# Shaping a nanobody against a TIGR04076 family protein

The target is a TIGR04076 family protein from a Candidatus Bathyarchaeota archaeon, and the sequence used here may be one domain of it.

Target sequence: MGQHQVKITVIKRIEPSMIYEQVPVNTENNVPHVACPVFKEGQAFLAESMDTPPEGFCPSAWHDILEYVRVLHHGGSFYPWLGEKEMIRCCTDGLRPVVFKLERMD

Starting nanobody: QVQLQESGGGLVQAGGSLRLSCTASGRTDSLYVMGWFRQAPGKEREFVATVNLIGGFTDYADSVKGRFTISRDNAKNTVYLQMNSLKPEDTAVYYCAALDVIPYSGRGYFDYWGQGTQVTVSS

Predicted structure:
Amino acid sequence: MGQHQVKITVIKRIEPSMIYEQVPVNTENNVPHVACPVFKEGQAFLAESMDTPPEGFCPSAWHDILEYVRVLHHGGSFYPWLGEKEMIRCCTDGLRPVVFKLERMD
Amino acid sequence: QVQLQESGGGLVQAGGSLRLSCTASGRTDSLYVMGWFRQAPGKEREFVATVNLIGGFTDYADSVKGRFTISRDNAKNTVYLQMNSLKPEDTAVYYCAALDVIPYSGRGYFDYWGQGTQVTVSS
Repeated sequence: MGQHQVKITVIKRIEPSMIYEQVPVNTENNVPHVACPVFKEGQAFLAESMDTPPEGFCPSAWHDILEYVRVLHHGGSFYPWLGEKEMIRCCTDGLRPVVFKLERMD
Repeated sequence: QVQLQESGGGLVQAGGSLRLSCTASGRTDSLYVMGWFRQAPGKEREFVATVNLIGGFTDYADSVKGRFTISRDNAKNTVYLQMNSLKPEDTAVYYCAALDVIPYSGRGYFDYWGQGTQVTVSS
């Protein structure tokens, strides 16, 4: 059967200060943007289907990585870009992106 | 259209404890994260703690780790900040904040803010 679970691991939460010398602020209240509050580094999720994100996974990040999850889920590979069963992607938040490792199980 | 109401602030002696509450009302079914920020006079608002309302994960500013605990009661749409071993440096207005999963402009920051509650720690 060509359907596989995909493990998604939070590799890194990028602090805005890692990208910007002056961290952008919310212009209404001057609160500096902070790293993504949805994820914790090292947190892992198991995608068992493509119909819904894993519980607790940011819907926007899921949308951003879904096409790669789908390739792995159906037994595809991105080799030789990376290893046979893996991909590295991030969400599209340009202020505080989160980087994920995707791994096809079995 | 989410409203956040803080309570539990006040005056406390150093070493004491306070528990802040924040209750969300309105269209709360799409809230994803709630948390606390604080602002001392003349300073920028700074992060204190968050809790993910789906998976229960928490995060804390280094300055409060081990002393503050954030928790939630999903049935009441309420989060709590238990503040122990309070120091004069913890004196600030504490703001509740919430993040909605529905996209809008300014994505990547908290969507809703309470009006704040004063915490004053005296020696």

The site consists mostly of loops. Target Pro37, Val38 and Pro59 offer nonpolar surface, while target Arg13, Asp93 and Arg96 offer charged partners. All structures and outcomes described here are computed predictions, and none comes from a laboratory measurement.

Numbering runs sequentially along each chain, without an antibody numbering scheme. Target residues are labelled as such, and all others belong to the nanobody, whose binding loops are CDR1, CDR2 and CDR3. Each trial mutates the best design so far, the incumbent, and is compared with it.

## Aromatic residues of CDR1 and CDR2

Trial 1 puts leucine in place of the nanobody's Phe57, a CDR2 residue that rests against target Gln43. The variant ranks worse, and its position on the target is uncertain. Leucine is also hydrophobic, so the loss may reflect the ring's greater reach or flat shape.

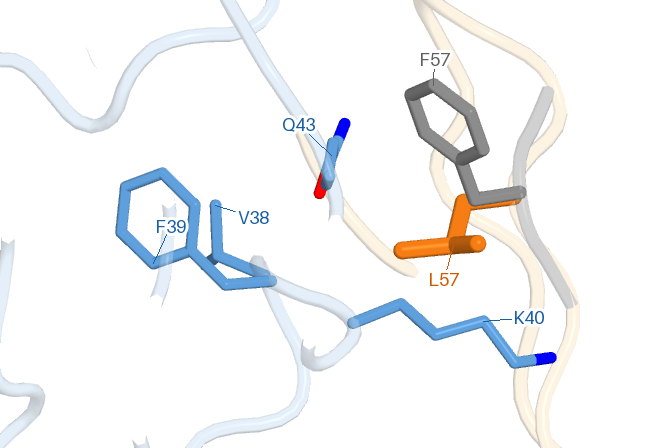
Leucine (orange) in place of nanobody Phe57 (gray), with target Val38, Phe39, Lys40 and Gln43 in blue. Throughout, dashed lines are the polar contacts of just the one model drawn; only those that persist from model to model count as bonds in the text.

Trial 2 tests serine in place of Tyr32 in CDR1. The tyrosine lies against target Val38 and the target stretch from Gly56 to Pro59, where it also hydrogen bonds to the backbone. The result is a poorer predicted binder, with no reliable placement. Serine retains a hydroxyl but is probably too short to cover the same surface.

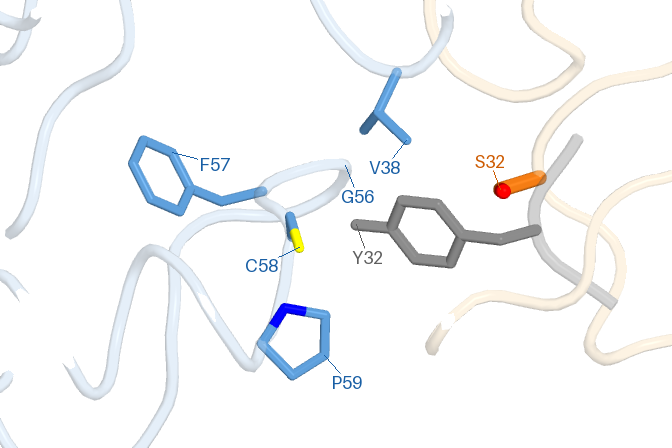
Serine in place of Tyr32, beside target Val38 and target residues Gly56 to Pro59.

## The first half of CDR3

In trial 3, glutamate goes in place of Asp100, which has no consistent contact with the target. This design ranks better and becomes the incumbent. Glu100 has no lasting partner either, but Pro103 now meets target Pro59, while Tyr32 leaves target Gly56 and Tyr109 leaves target Asn26. The contacts do not clearly explain the gain, though the longer side chain may alter how the loop sits.

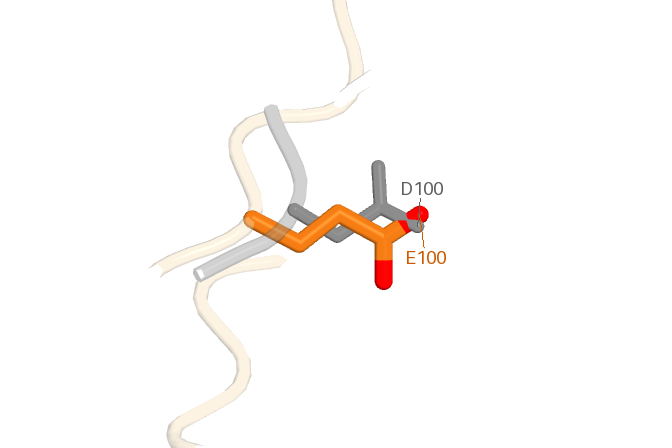
Glutamate in place of Asp100, with no target residue near enough to be drawn.

Trial 4 places tyrosine in place of Ile102, another residue without a regular target partner. The ranking is essentially unchanged, and the incumbent stays. Tyr102 grazes target Pro59 and Ser60, and Val101 gains contact with target Cys58. Position 102 seems too peripheral for the ring to add much.

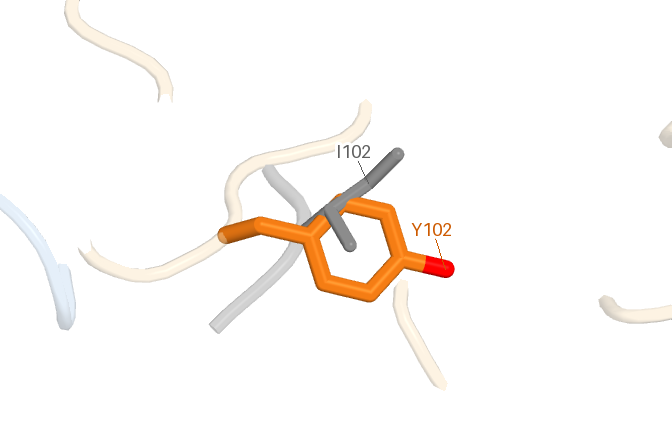
Tyrosine in place of Ile102, with no target residue within drawing range.

## Around target Pro37, Val38 and Arg96

Trial 5 combines leucine in place of Tyr32, aspartate in place of Asn52 and lysine in place of Tyr109. In the incumbent, Tyr32 touches target Val38 and Pro59, Asn52 hydrogen bonds to the backbone of target Val38, and Tyr109 meets target Cys58. The combination ranks far worse and yields no dependable complex. Removing two rings and adding two charges near nonpolar surface could both be costly, but their effects cannot be separated.

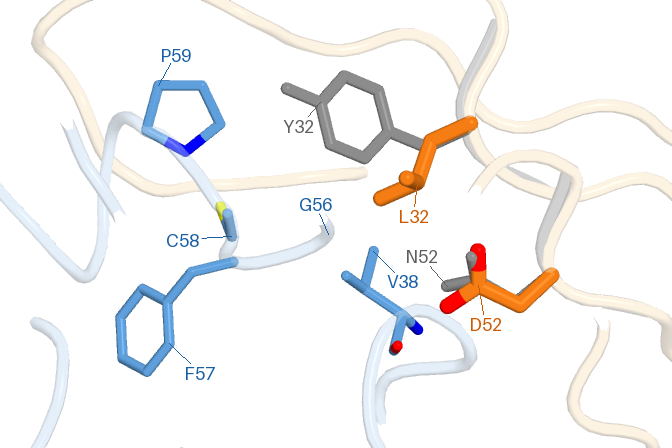
Leucine in place of Tyr32 and aspartate in place of Asn52, near target Val38, Cys58 and Pro59.

Trial 6 introduces glutamate in place of Leu99, which sits against target Pro37. The variant is a poorer predicted binder, and how it would dock is unclear. With the rest of CDR3 as it stands, the carboxylate may give up surrounding water without gaining enough in return.

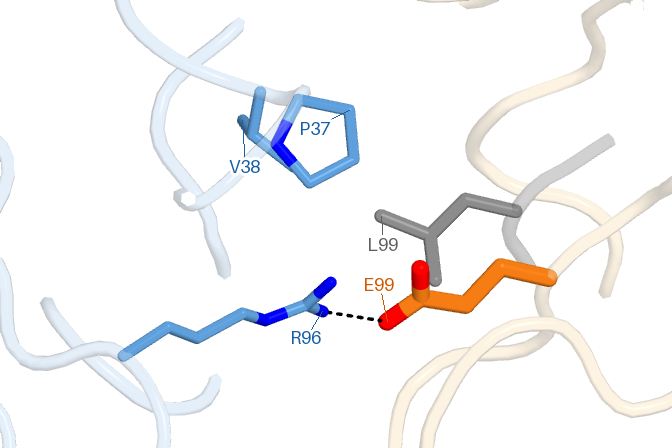
Glutamate in place of Leu99, with target Pro37, Val38 and Arg96.

Trial 7 puts phenylalanine in place of Val33, a CDR1 residue touching target Pro37 and Val38. It ranks far worse, with no trustworthy arrangement of the two proteins. Where a compact valine already reaches the target, a phenyl ring probably lacks room.

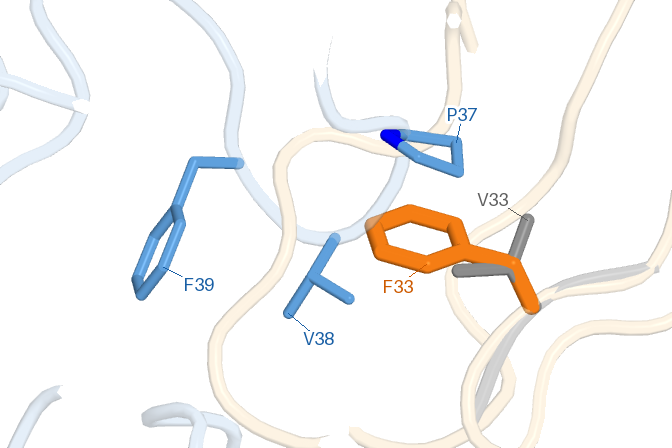
Phenylalanine in place of Val33, next to target Pro37, Val38 and Phe39.

Trial 8 brings together glutamate in place of Leu99, tyrosine in place of Ile102 and proline in place of Arg107. Beforehand, Leu99 contacts target Pro37, Ile102 has no regular partner, and Arg107 forms a salt bridge with target Asp93. This is a far better predicted binder, and all three mutations pass into the incumbent.

Glu99 keeps the contact with target Pro37 and forms a salt bridge with target Arg96, against which Pro107 also rests. Tyr109 gains contact with target Asp93 and Leu95 and hydrogen bonds to that aspartate. Tyr102 only brushes target Pro59, which Pro103 no longer touches.

Alone, Glu99 ranks worse and Tyr102 is neutral, so the gain appears to need Pro107, by itself or in combination. Proline restricts the backbone and might hold the loop so that Glu99 can pair with the target's arginine, but no trial isolates it.

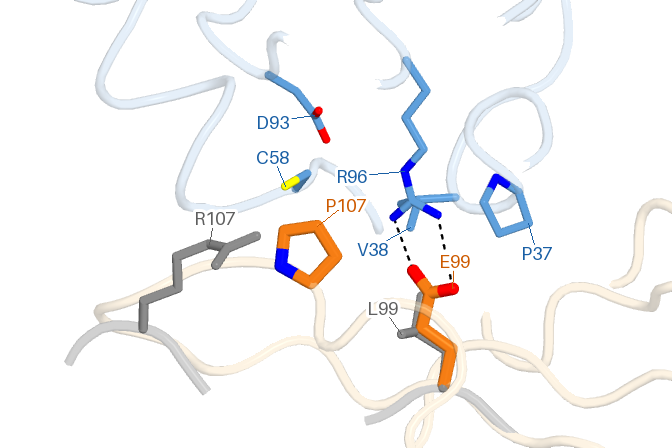
Proline in place of Arg107 and glutamate in place of Leu99, with target Pro37, Asp93 and Arg96.

Trial 9 tests isoleucine in place of Leu31, leucine in place of Glu99 and arginine in place of Pro107. Leu31 has no consistent target contact, whereas the other two engage target Arg96, and Glu99 also touches target Pro37. The design ranks worse. Leu99 meets target Pro37 but cannot form the salt bridge, and neither Ile31 nor Arg107 finds a lasting partner. Tyr109 loses target Asp93, and Val101 loses target Pro59. This supports a role for positions 99 and 107 in organizing CDR3, although Ile31 may contribute to the decline.

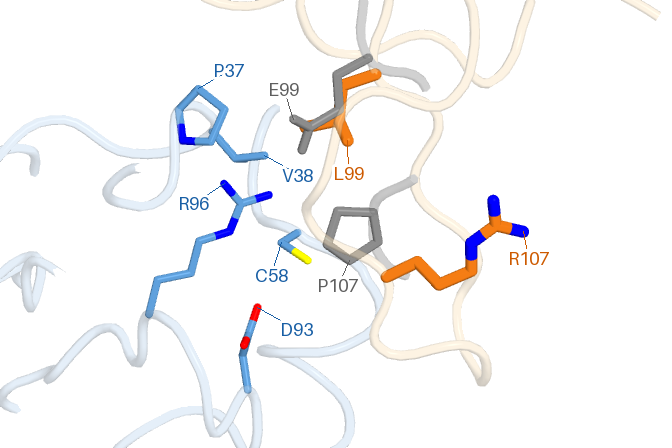
Leucine in place of Glu99 and arginine in place of Pro107, with target Pro37, Asp93 and Arg96.

## The flanks of CDR3

In trial 10, phenylalanine stands in place of Val101, which leans on target Pro59. A far poorer predicted binder results, without a credible docked position. As at position 33, the likely difficulty is a large ring in a space that suits valine.

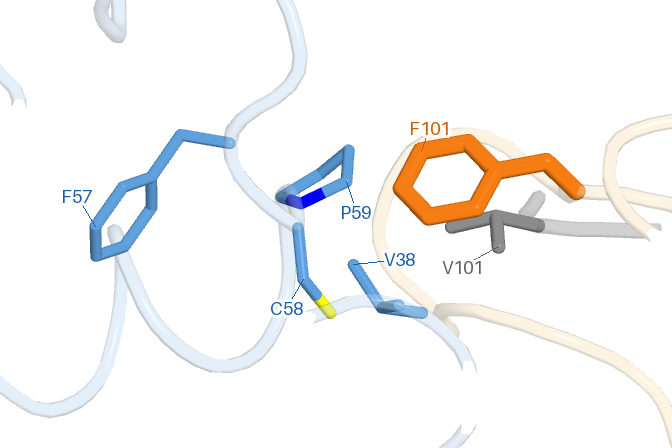
Phenylalanine in place of Val101, near target Val38, Phe57, Cys58 and Pro59.

Trial 11 uses aspartate in place of Glu99, arginine in place of Tyr109 and threonine in place of Phe110. Glu99 pairs with target Arg96 and, like Phe110, touches target Pro37. Tyr109 lies among target His33, Asp93, Leu95 and Arg96. The variant ranks far worse and cannot be placed reliably. Aspartate may be too short for the salt bridge, arginine may repel target Arg96, and threonine offers less nonpolar surface, so no single cause stands out.

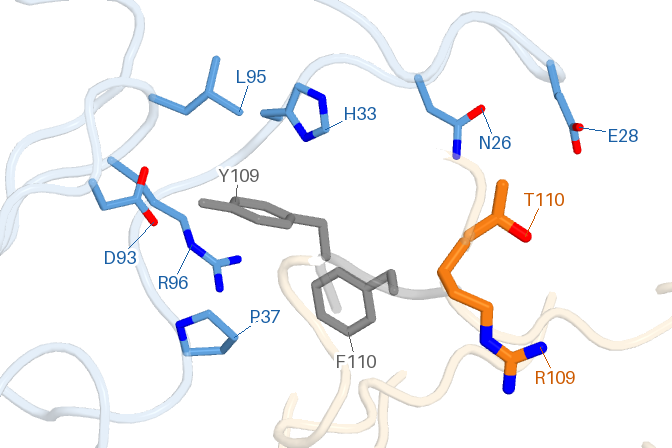
Arginine in place of Tyr109 and threonine in place of Phe110, with target His33, Pro37, Asp93 and Arg96.

## CDR2 and target Val38

Trial 12 puts alanine in place of Asn52, which hydrogen bonds to the backbone of target Val38. The design ranks better, and Ala52 is carried forward. Its methyl group sits against target Val38. Nanobody Phe57 trades target Gln43 for target Arg13 and Pro37, and Pro103 returns to target Pro59. A small nonpolar residue probably lets CDR2 settle more closely, which can outweigh a lost hydrogen bond.

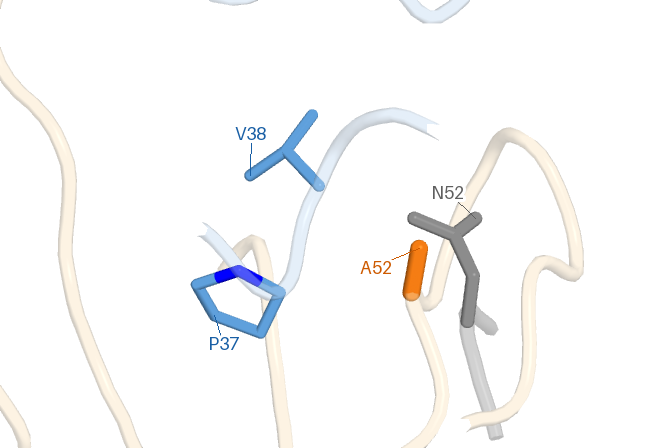
Alanine in place of Asn52, beside target Pro37 and Val38.

Trial 13 combines histidine in place of Tyr32, glutamate in place of Ala52 and histidine in place of Tyr109. Tyr32 touches target Pro59, Ala52 touches target Val38, and Tyr109 hydrogen bonds to target Asp93 amid its other contacts. This set ranks far worse, leaving the complex poorly defined. A charge beside the target's valine is a plausible cause, as is the shorter reach of either histidine.

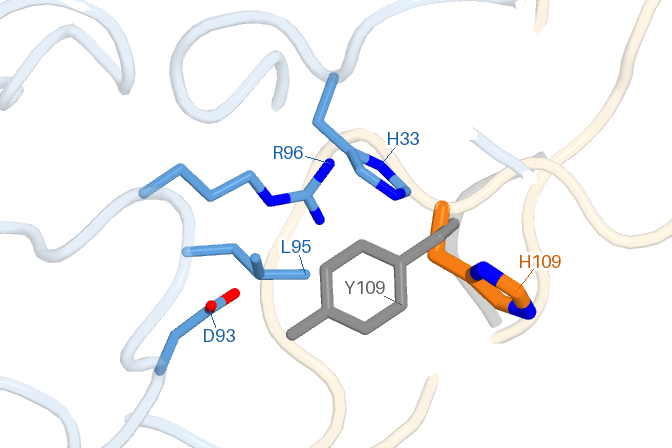
Histidine in place of Tyr109, among target His33, Asp93, Leu95 and Arg96.

## Contacts across the three loops

Trial 14 has tryptophan in place of Glu99, phenylalanine in place of Tyr109 and leucine in place of Phe110. The old residues supply, respectively, the salt bridge to target Arg96, the hydrogen bond to target Asp93 and a faint contact with target Val34 and Pro37. The variant is a poorer predicted binder.

The nanobody shifts on the target. Trp99 meets target Pro37, Phe109 moves to target Val38 and Cys58 with a backbone hydrogen bond to target Arg96, and Leu110 has no stable partner. Tyr32 gains contacts, but Phe37, Phe47 and Thr50 lose target Val31, Val34 and Pro37, respectively. The new packing apparently fails to replace these contacts and the two polar links.

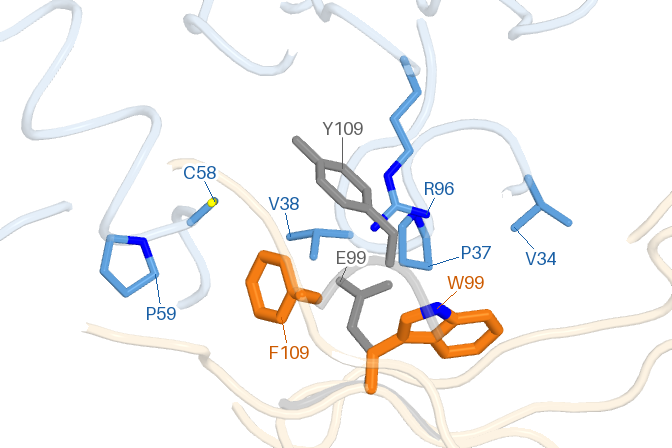
Phenylalanine in place of Tyr109 and tryptophan in place of Glu99, with target Pro37, Val38, Cys58 and Arg96.

Trial 15 introduces isoleucine in place of Val33, phenylalanine in place of Ile54 and glycine in place of Pro107. The original residues touch target Pro37, Gly56 and Arg96, in that order. The design ranks far worse, and no convincing placement emerges. Extra bulk in CDR1 or CDR2 could crowd the target, while glycine could loosen CDR3.

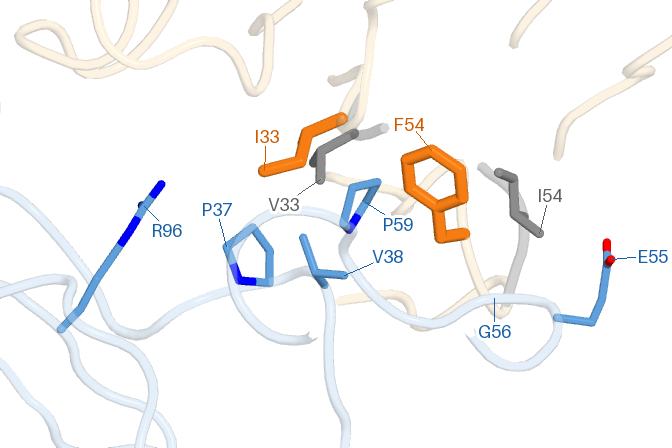
Phenylalanine in place of Ile54 and isoleucine in place of Val33, near target Pro37, Val38, Glu55 and Gly56.

Trial 16 tests arginine in place of Tyr102, glycine in place of Tyr104 and phenylalanine in place of Tyr109. Tyr102 skims target Ser60, Tyr104 rests on target His63, and Tyr109 hydrogen bonds to target Asp93. The outcome is a far poorer predicted binder.

Arg102 only grazes target Pro59 and Ser60, and Gly104 scarcely reaches target His63. Phe109 lies against target Asn26, Val31 and His33, Pro107 loses target Arg96, and framework Glu44 meets target Asn30. Both designs carrying Phe109 lose its position beside target Asp93, suggesting that the tyrosine hydroxyl helps locate the ring, although both contain other mutations.

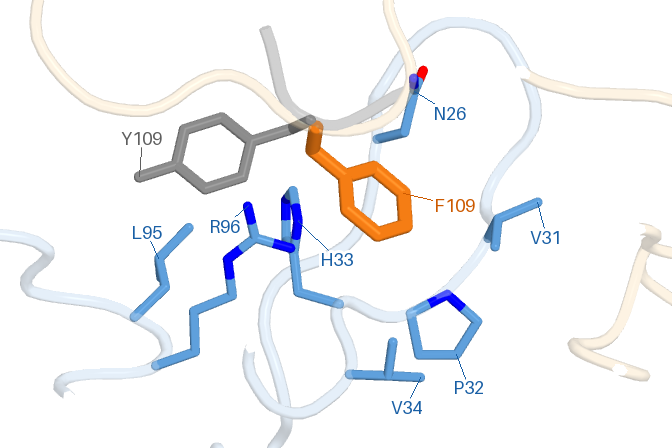
Phenylalanine in place of Tyr109, with target Asn26, Val31, His33, Leu95 and Arg96.

Trial 17 puts glycine in place of Tyr32, leucine in place of Ala52 and isoleucine in place of Tyr104, residues that contact target Pro59, Val38 and His63, respectively. It ranks far worse, with the docking unresolved. The loss of two rings, crowding at position 52, or both may be responsible.

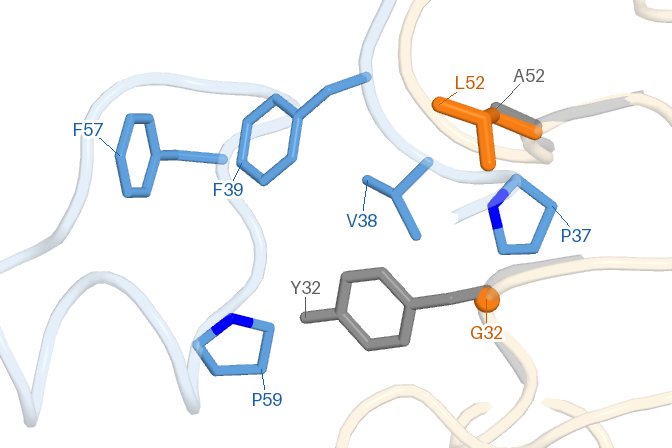
Leucine in place of Ala52 and glycine in place of Tyr32, near target Pro37, Val38 and Pro59.

## The assembled interface

The best design overall is the incumbent from trial 12, carrying Ala52, Glu99, Glu100, Tyr102 and Pro107. It ranks far better than the starting nanobody, and its interface is predicted with moderate confidence.

Final nanobody: QVQLQESGGGLVQAGGSLRLSCTASGRTDSLYVMGWFRQAPGKEREFVATVALIGGFTDYADSVKGRFTISRDNAKNTVYLQMNSLKPEDTAVYYCAAEEVYPYSGPGYFDYWGQGTQVTVSS

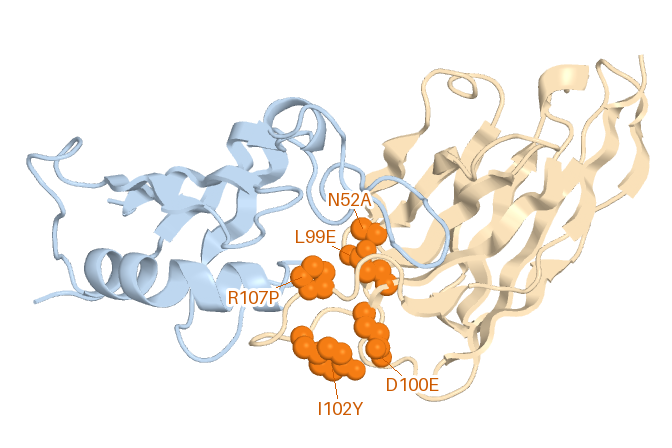
The final complex, with the target in pale blue, the nanobody in pale orange and side chains that differ from the start as orange spheres.

Against target Pro37, Val38 and Pro59, the predictions favor compact nonpolar side chains: Val33, Ala52 and Val101. Nearby, they prefer the nanobody's aromatic Tyr32 and Phe57 to the smaller replacements tried. Framework Phe37, Arg45 and Trp113 cover target Val31, and Asp59 pairs with target Arg13, though no trial tests these contacts.

Around target Asp93 and Arg96, the predictions favor a set of residues acting together: Glu99 for the salt bridge, Pro107 for packing and probably loop shape, and Tyr109 for its ring and hydrogen bond. Glutamate is also preferred to aspartate at position 100, despite having no steady contact.

They disfavor bulky rings at positions 33 and 101, glutamate at 99 without the accompanying loop changes, and combinations that remove Tyr109 or put a charged or large side chain at position 52.